Editing a nanobody against a bacterial nucleotidyl transferase domain

The target was a bacterial polymerase nucleotidyl transferase domain-containing protein: MAVKTLHTKDEILKLLEENREQIKEFGVSKLGLFGSYAKNEQTEESDMDFLVLFDEGQKNYDNLFHTAEYLESLFGCEVDVLTDKSISSWLKPYIDEHIVYVEFND

The starting nanobody, numbered sequentially rather than by an antibody scheme, was: EVQLVESGGGLVQPGGSLRLSCAASDYTFSRYYAGWYRQAPGKGREFVAAISGDGSPGYADSVKGRFTISRDNSKNTVYLQMNSLRAEDTAVYYCAAQEKPSSDETYWGQGTQVTVSS

A model of the two together, with the target as the first chain:
């Protein structure tokens, strides 16, 4: 069983910036990193969590699926990808407190 | 199915402290997001604090610096330490939990009354 690499917040943000052109191809306008990875509090048990925002007309299952698949490949770990509508309302304030966004608009 | 039981509420003077507990019936609780909402008479439920399964806490602005959320996964319990209590903290405090941020199923406790009065 391979040891899971624990990416830091800065490493994650840097990799997202370095790969922005591929991420933009899925219609992604913005990615929000949240949870323990966004606070550098991650452990081997932590999920890597993203909120995805799409350009107008680009929000669909294929783009969401390919974004999640790409991010899992990029970071070598399981990634949870959420849309604004999929976030549980009672947890939204918790997420909003610490979420860190990367914008892909030029 | 997760059952949540709150305790630790009561009557306290302004400036005082209380510690709330939320005990869960399910051993998988250690993987859940857990937190506290409160509801004052005539108002909607208000976010107070939440903590991830791996112990990463977050707070509403109105309680930062006064309240501390923590968890003891060996006891399947989440705590809310409330210091420097004010009259506006008077409410029924509800424990909540769910496994993932996108889960459709949120579990709620029955609530415990906190009253801050001179």
């Amino acid at each position: 069983m391979a040891v899971k690499t624990l990416h830091t917040k800065d490493e994650i943000l840097k990799l997202l910036e370095e790969n922005r052109e591929q991420i933009k191809e899925f219609g992604v306008s913005k990615l929000g990193l949240f949870g323990s990875y966004a606070k550098n509090e991650q452990t081997e048990e932590s999920d890597m969590d993203f909120l995805v925002l799409f350009d107008e007309g680009q929000k669909n299952y294929d783009n969401l699926f390919h974004t999640a698949e790409y991010l899992e490949s990029l970071f070598g770990c399981e990634v949870d990808v959420l849309t604004d509508k999929s976030i549980s309302s009672w947890l939204k304030p918790y997420i909003d407190e610490h979420i860190v966004y990367v914008e892909f608009n030029d | 199915e997760v059952q949540l039981v709150e305790s630790g509420g009561g009557l306290v003077q302004p400036g005082g402290s209380l510690r709330l507990s939320c005990a869960a019936s399910d051993y998988t609780f250690s993987r859940y997001y857990a937190g506290w909402y409160r509801q004052a008479p005539g108002k909607g439920r208000e976010f107070v604090a939440a903590i991830s399964g791996d112990g990463s806490p977050g707070y509403a602005d109105s309680v930062k610096g006064r309240f501390t959320i923590s968890r003891d996964n060996s006891k399947n319990t989440v705590y809310l330490q409330m210091n420097s209590l004010r009259a506006e903290d008077t409410a029924v405090y509800y424990c909540a939990a769910q496994e993932k941020p996108s889960s459709d199923e949120t579990y709620w406790g029955q609530g415990t009354q906190v009253t801050v009065s001179s």

All structures and binding effects here were computed rather than measured, and may be mistaken.

The first step, A50W+A96Y, was predicted to be severely damaging. In the parent, A50 in CDR2 lay against target Y94, and A96 in CDR3 against target W90. The variant could not be placed reliably, perhaps because large rings did not fit where methyl groups had been.

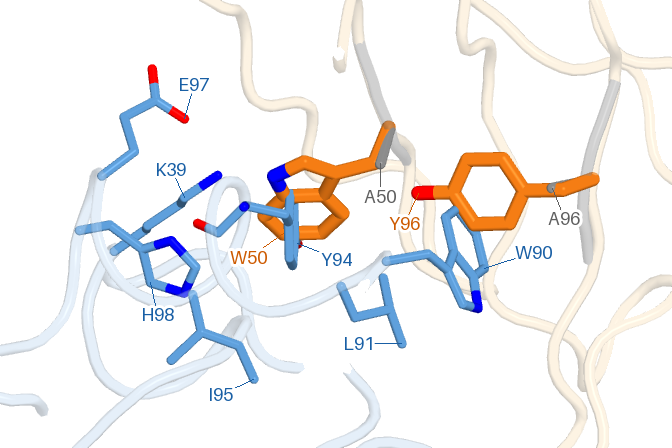
A50W+A96Y laid onto the parent's pose near target W90 and Y94, with old side chains gray, new ones orange and target residues blue. Dashes in these pictures mark polar contacts in a single prediction; the text counts only contacts that most of the models share.

Y59F, in CDR2, was predicted to be tolerated, with no real change. The tyrosine had hydrogen-bonded to target E97 through its backbone, whereas the phenylalanine only grazed it, suggesting that this bond contributed little. The parent stayed.

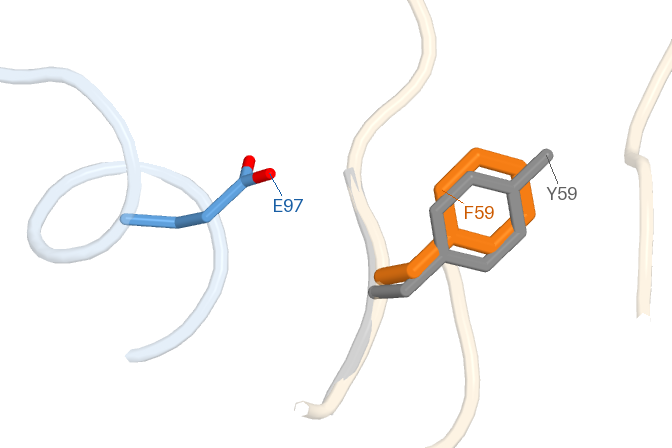
Y59F beside target E97.

S56W was predicted to be damaging. This CDR2 serine had rested on target S36 and hydrogen-bonded to target K39 and E41. Tryptophan kept a backbone bond to target Y94 but merely leaned on K39 and E41. Binder D54 also lost its bonds to target S36 and S46, pairing with K39 but approaching the like charge of E41. The ring seemed to disrupt a polar network suited to a small hydroxyl.

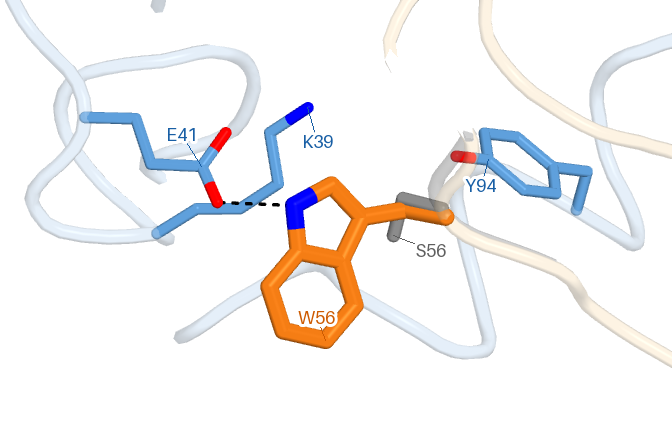
S56W near target K39, E41 and Y94, with the old binder laid onto the new pose.

For P101F, in CDR3, the prediction was a tolerated edit. Proline had touched target F34 and L82 and shared a backbone hydrogen bond with target S88. Phenylalanine lay against target D80 instead, while binder K100 gained salt bridges to target D47 and D80. Gains and losses apparently balanced, and the edit was not kept.

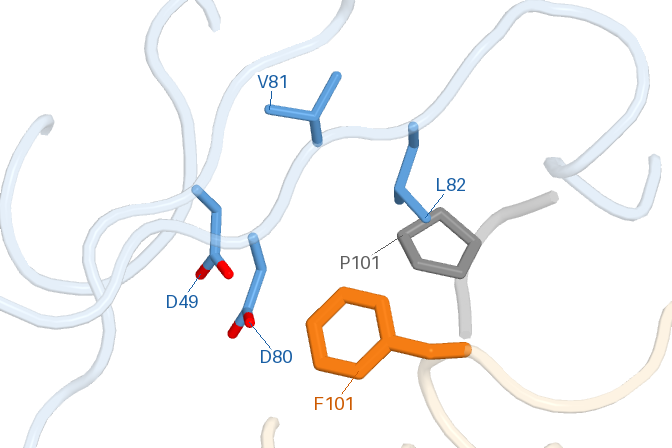
P101F near target D49, D80 and L82, with the old binder laid onto the new pose.

A96Y alone was predicted to be tolerated but brought no gain. Where alanine had touched target W90, tyrosine bonded to its backbone and reached target L91, but binder Q98 and T106 lost their hydrogen bonds to W90. This pointed to A50W, alone or in combination, as the trouble in the first step.

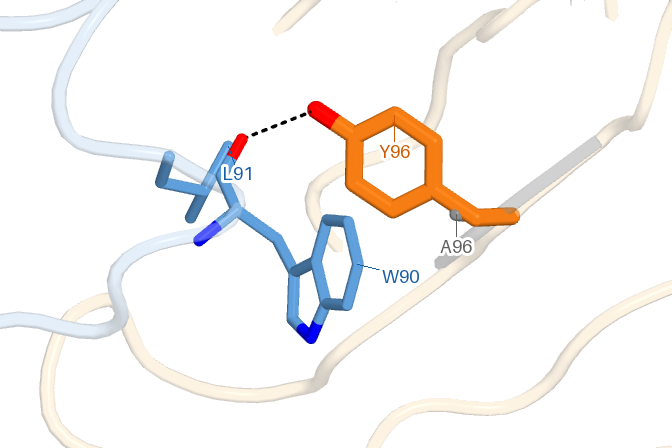
A96Y beside target W90 and L91.

P57L+Q98H+S103Q was predicted to be heavily damaging. In the parent, the backbone of CDR2 residue P57 bonded to target K39, and S103 in CDR3 just brushed target S88. Q98 did more, hydrogen-bonding to target S88 and W90 and resting against W90 and L91. Its replacement was a plausible cause, but the variant had no dependable pose and the edits could not be separated.

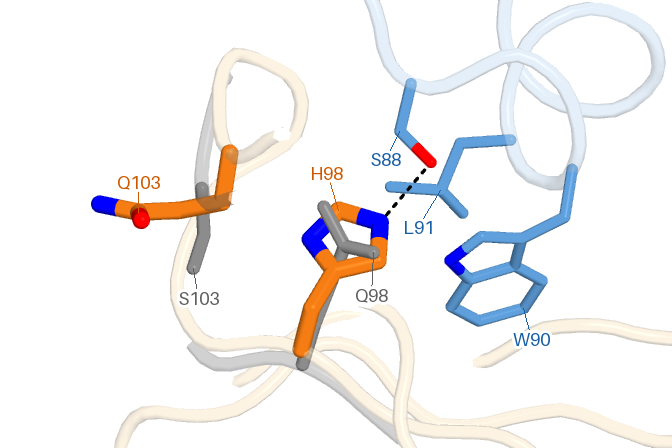
Q98H and S103Q near target S88, W90 and L91.

The pair Y33S+S103D was predicted to be very damaging, and gave no credible complex. Y33 in CDR1 had covered target L91 and Y94, a hydrophobic surface that serine would probably leave exposed. The new charge at binder position 103, beside target S88, could also have contributed.

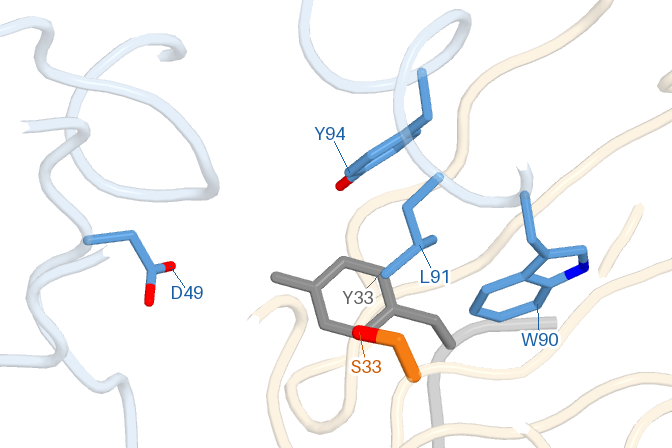
Y33S near target W90, L91 and Y94.

With G58R+Q98D, the predicted effect was strongly damaging, and the binding mode was uncertain. G58 in CDR2 had skimmed target K39, Y94 and E97, possibly leaving little room for arginine. Aspartate at binder position 98 would be shorter than glutamine and would bring a charge to the nonpolar surface of target W90 and L91.

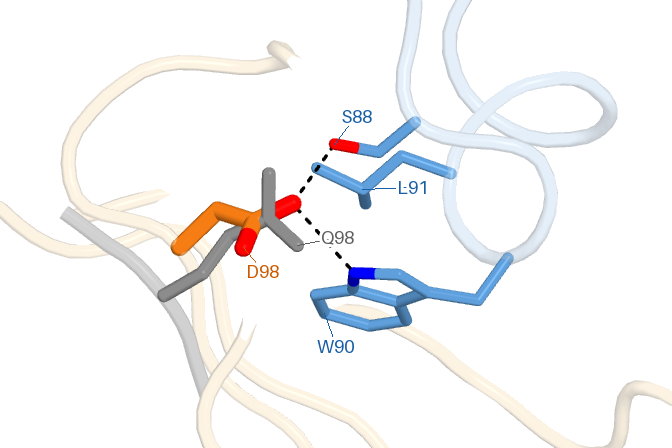
Q98D near target S88, W90 and L91.

Y59H+A96P was predicted to be advantageous and became the parent. Histidine gave up the backbone bond to target E97, proline sat against target W90 as alanine had, and binder P101 gained a further backbone bond to target S88. Proline may have steadied the base of CDR3, although neither edit was tested alone.

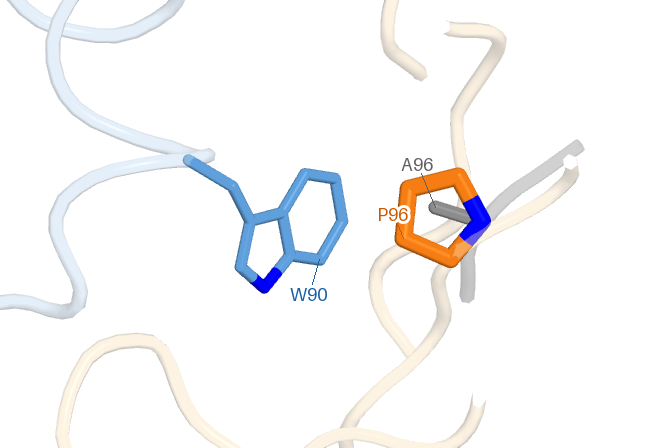
A96P against target W90.

The next step, P96V+Q98H+K100S, was predicted to be damaging. Valine lost steady contact with target W90, histidine retained only a glancing touch on target S88, and serine gave up the salt bridge that K100 made to target D80 in this parent. Binder P101 also lost its new bond to S88, so the cost was probably spread along CDR3.

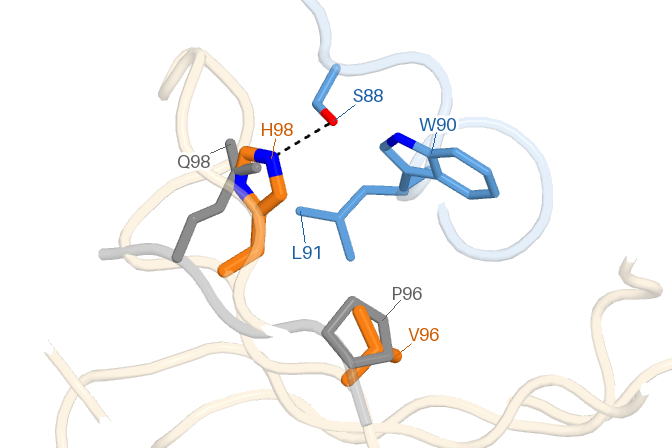
Q98H and P96V near target S88, W90 and L91.

T106K, late in CDR3, was predicted to be damaging on its own. Threonine had packed against target W90, but lysine made only marginal contact with it and with target S88. A short, branched side chain seemed to suit the indole better than a long, flexible, charged one.

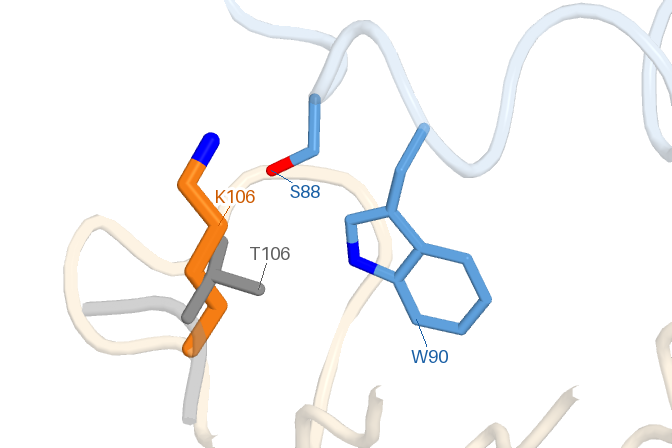
T106K beside target S88 and W90.

P57E was predicted to be tolerated, leaving binding about level, and was not carried forward. Glutamate kept proline's hydrogen bond to target K39, which ran through the backbone and so needed no particular side chain.

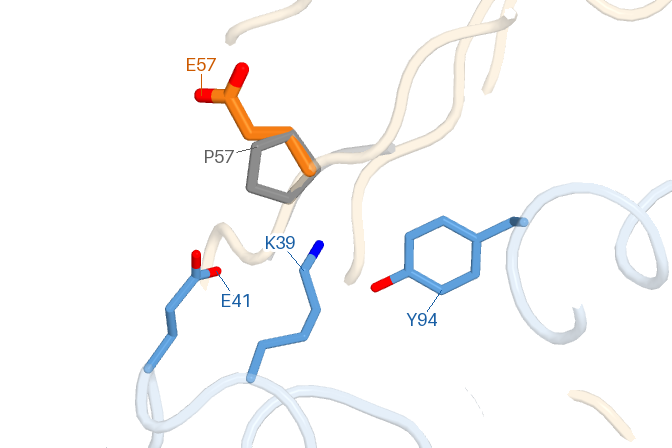
P57E near target K39, E41 and Y94.

Combining P96A+Q98P+P101I was predicted to be badly damaging. Alanine and the new proline both touched target W90, as did binder W108, but glutamine's hydrogen bonds to target S88 and W90 were gone. Isoleucine held none of P101's contacts with target F34, L82 and S88, and binder S102 left target S86. Packing on W90 was apparently not enough to hold the loop.

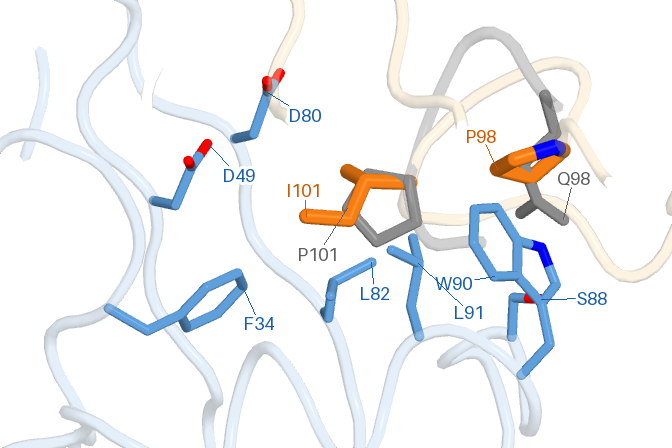
P101I and Q98P near target F34, L82, S88, W90 and L91.

S102D, in CDR3, was predicted to be advantageous and joined the parent. Serine had rested on target S86, and aspartate touched both S86 and target L82. No new hydrogen bond or salt bridge appeared, so the contacts did little to explain why a carboxylate helped.

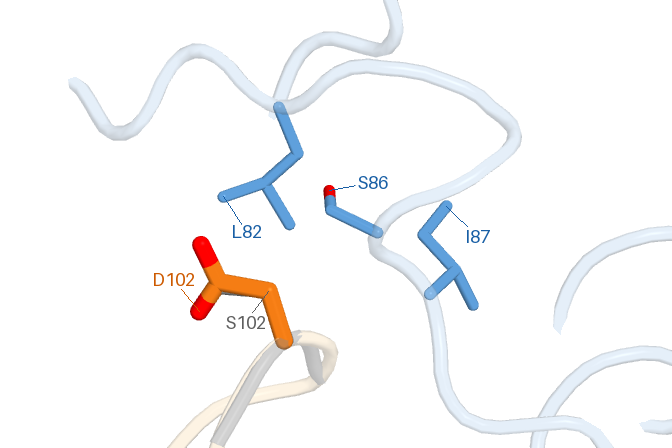
S102D near target L82, S86 and I87.

D54E+P57Y+D102S was predicted to be damaging. The longer acid at binder position 54 kept the bond to target S46 but lost that to S36, while tyrosine preserved the backbone bond to target K39. Binder T106 lost its bond to target W90, and S103 gained one to target S88. Undoing S102D probably contributed, yet serine still touched target L82 and S86, so reaching L82 was unlikely to be aspartate's whole advantage.

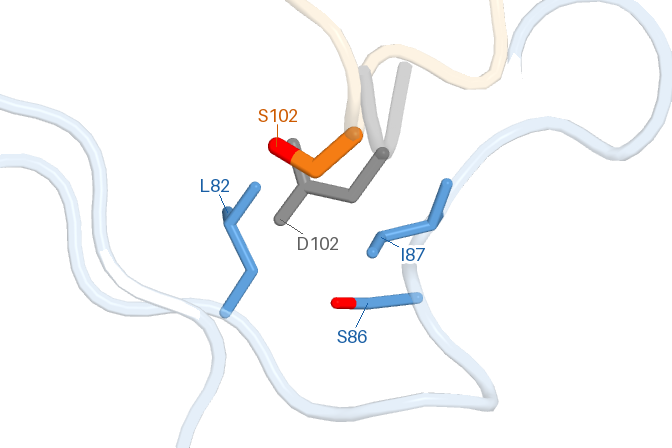
D102S near target L82, S86 and I87.

For S52Y+T106N, the predicted effect was severely damaging, with no trustworthy pose. S52 in CDR2 had only brushed target Y94, and a ring there may have crowded the interface. Asparagine may also have failed to reproduce threonine's packing and hydrogen bond with target W90.

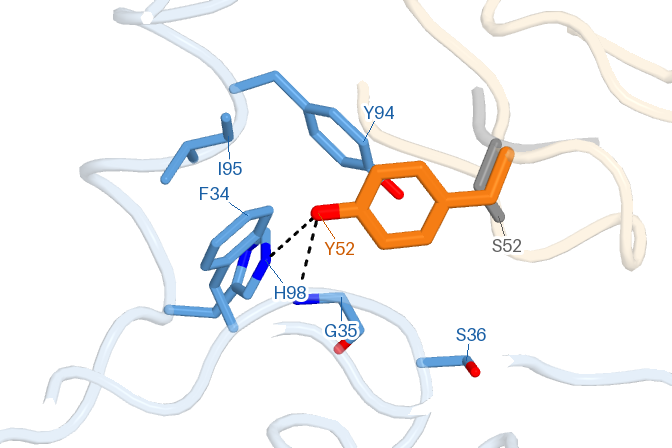
S52Y near target F34, S36, Y94 and H98.

D54Y+D102Y was predicted to be strongly damaging. The tyrosine at binder position 54 lay against target E45 and D47, giving up aspartate's bonds to target S36 and S46, while the one at 102 still touched target L82 and S86. Binder H59 gained a backbone bond to target E97. The lost serine bonds were the most visible cost, though both acids had been removed together.

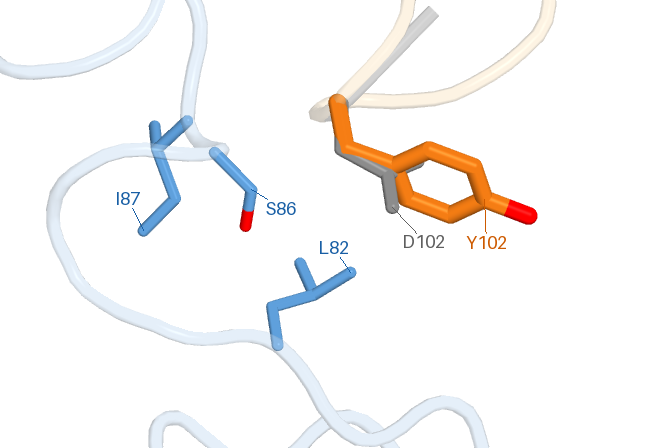
D102Y near target L82, S86 and I87.

The single edit P96S was predicted to be very damaging. Serine still touched target W90 and even hydrogen-bonded to it, but binder Q98 and T106 lost their own bonds to W90, and Q98 left target L91. New packing by binder P101 and W108 did not compensate. Since A96Y had displaced the same bonds without a net cost, losing proline's rigidity may also have mattered.

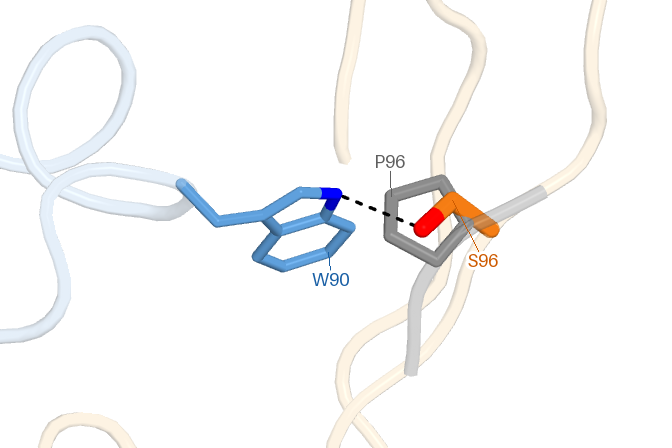
P96S against target W90.

Y33I+P101W+D104P was predicted to be advantageous and was kept. Isoleucine held on to target L91 but gave up tyrosine's contacts with W90 and Y94. Tryptophan preserved proline's contacts with target F34, L82 and S88, extended to L91, Y94 and I95, and hydrogen-bonded to target D49, a bond that a phenylalanine ring could not offer. Binder position 104 made no lasting contact before or after, while S103 gained a backbone bond to target S88. The indole looked like the main gain, perhaps using room freed by Y33I, but no variant isolated it.

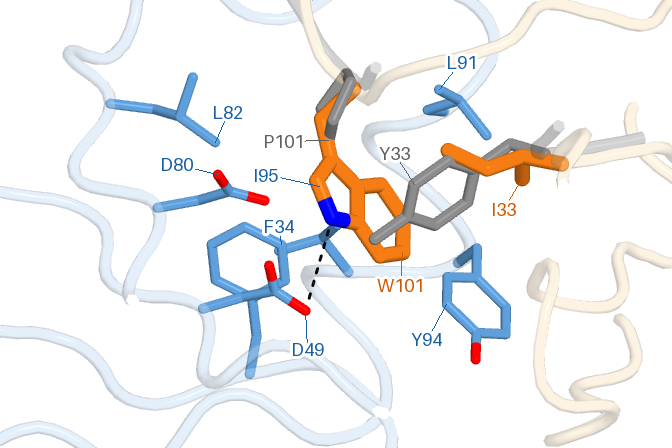
P101W and Y33I near target F34, D49, L82, L91, Y94 and I95.

That variant was the best overall, carrying Y33I+Y59H+A96P+P101W+S102D+D104P. It had a confidently modelled interface and was predicted to bind far better than the starting nanobody.

Its sequence was: EVQLVESGGGLVQPGGSLRLSCAASDYTFSRYIAGWYRQAPGKGREFVAAISGDGSPGHADSVKGRFTISRDNSKNTVYLQMNSLRAEDTAVYYCPAQEKWDSPETYWGQGTQVTVSS

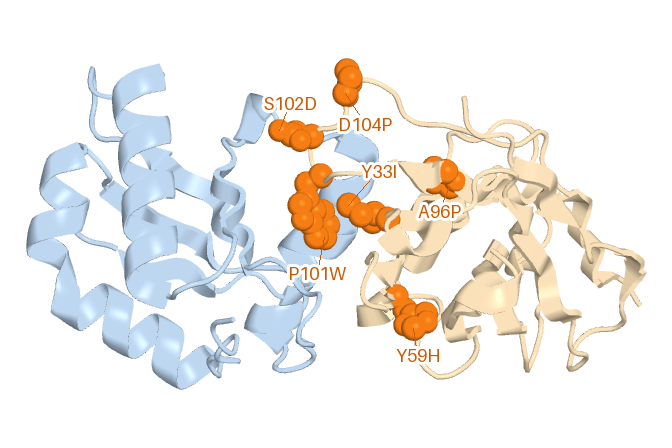
The final complex, with the target pale blue, the binder pale orange and side chains that differ from the start shown as orange spheres.

Taken together, the predictions favored a binder that enclosed target W90, using framework Y37, a proline at 96, a glutamine at 98 that also bonded to target S88, and a compact threonine at 106. They favored tryptophan at binder position 101, alongside I33 and P104, covering the hydrophobic patch of target F34, L82, L91, Y94 and I95 while bonding to D49, and aspartate at binder position 102. In CDR2 they favored the short polar side chains of D54 and S56 against target S36, K39, E41 and S46. Binder F47 and A50 against target Y94, and the salt bridge from binder K64 to target E97, completed the interface, while positions 57 and 59 allowed some variation.

The predictions argued against tryptophan at binder position 56, serine at 96 and lysine at 106. Less certainly, because those edits came in combinations, they disfavored large rings at 50 and 52, serine at 33, and replacing D54 or Q98.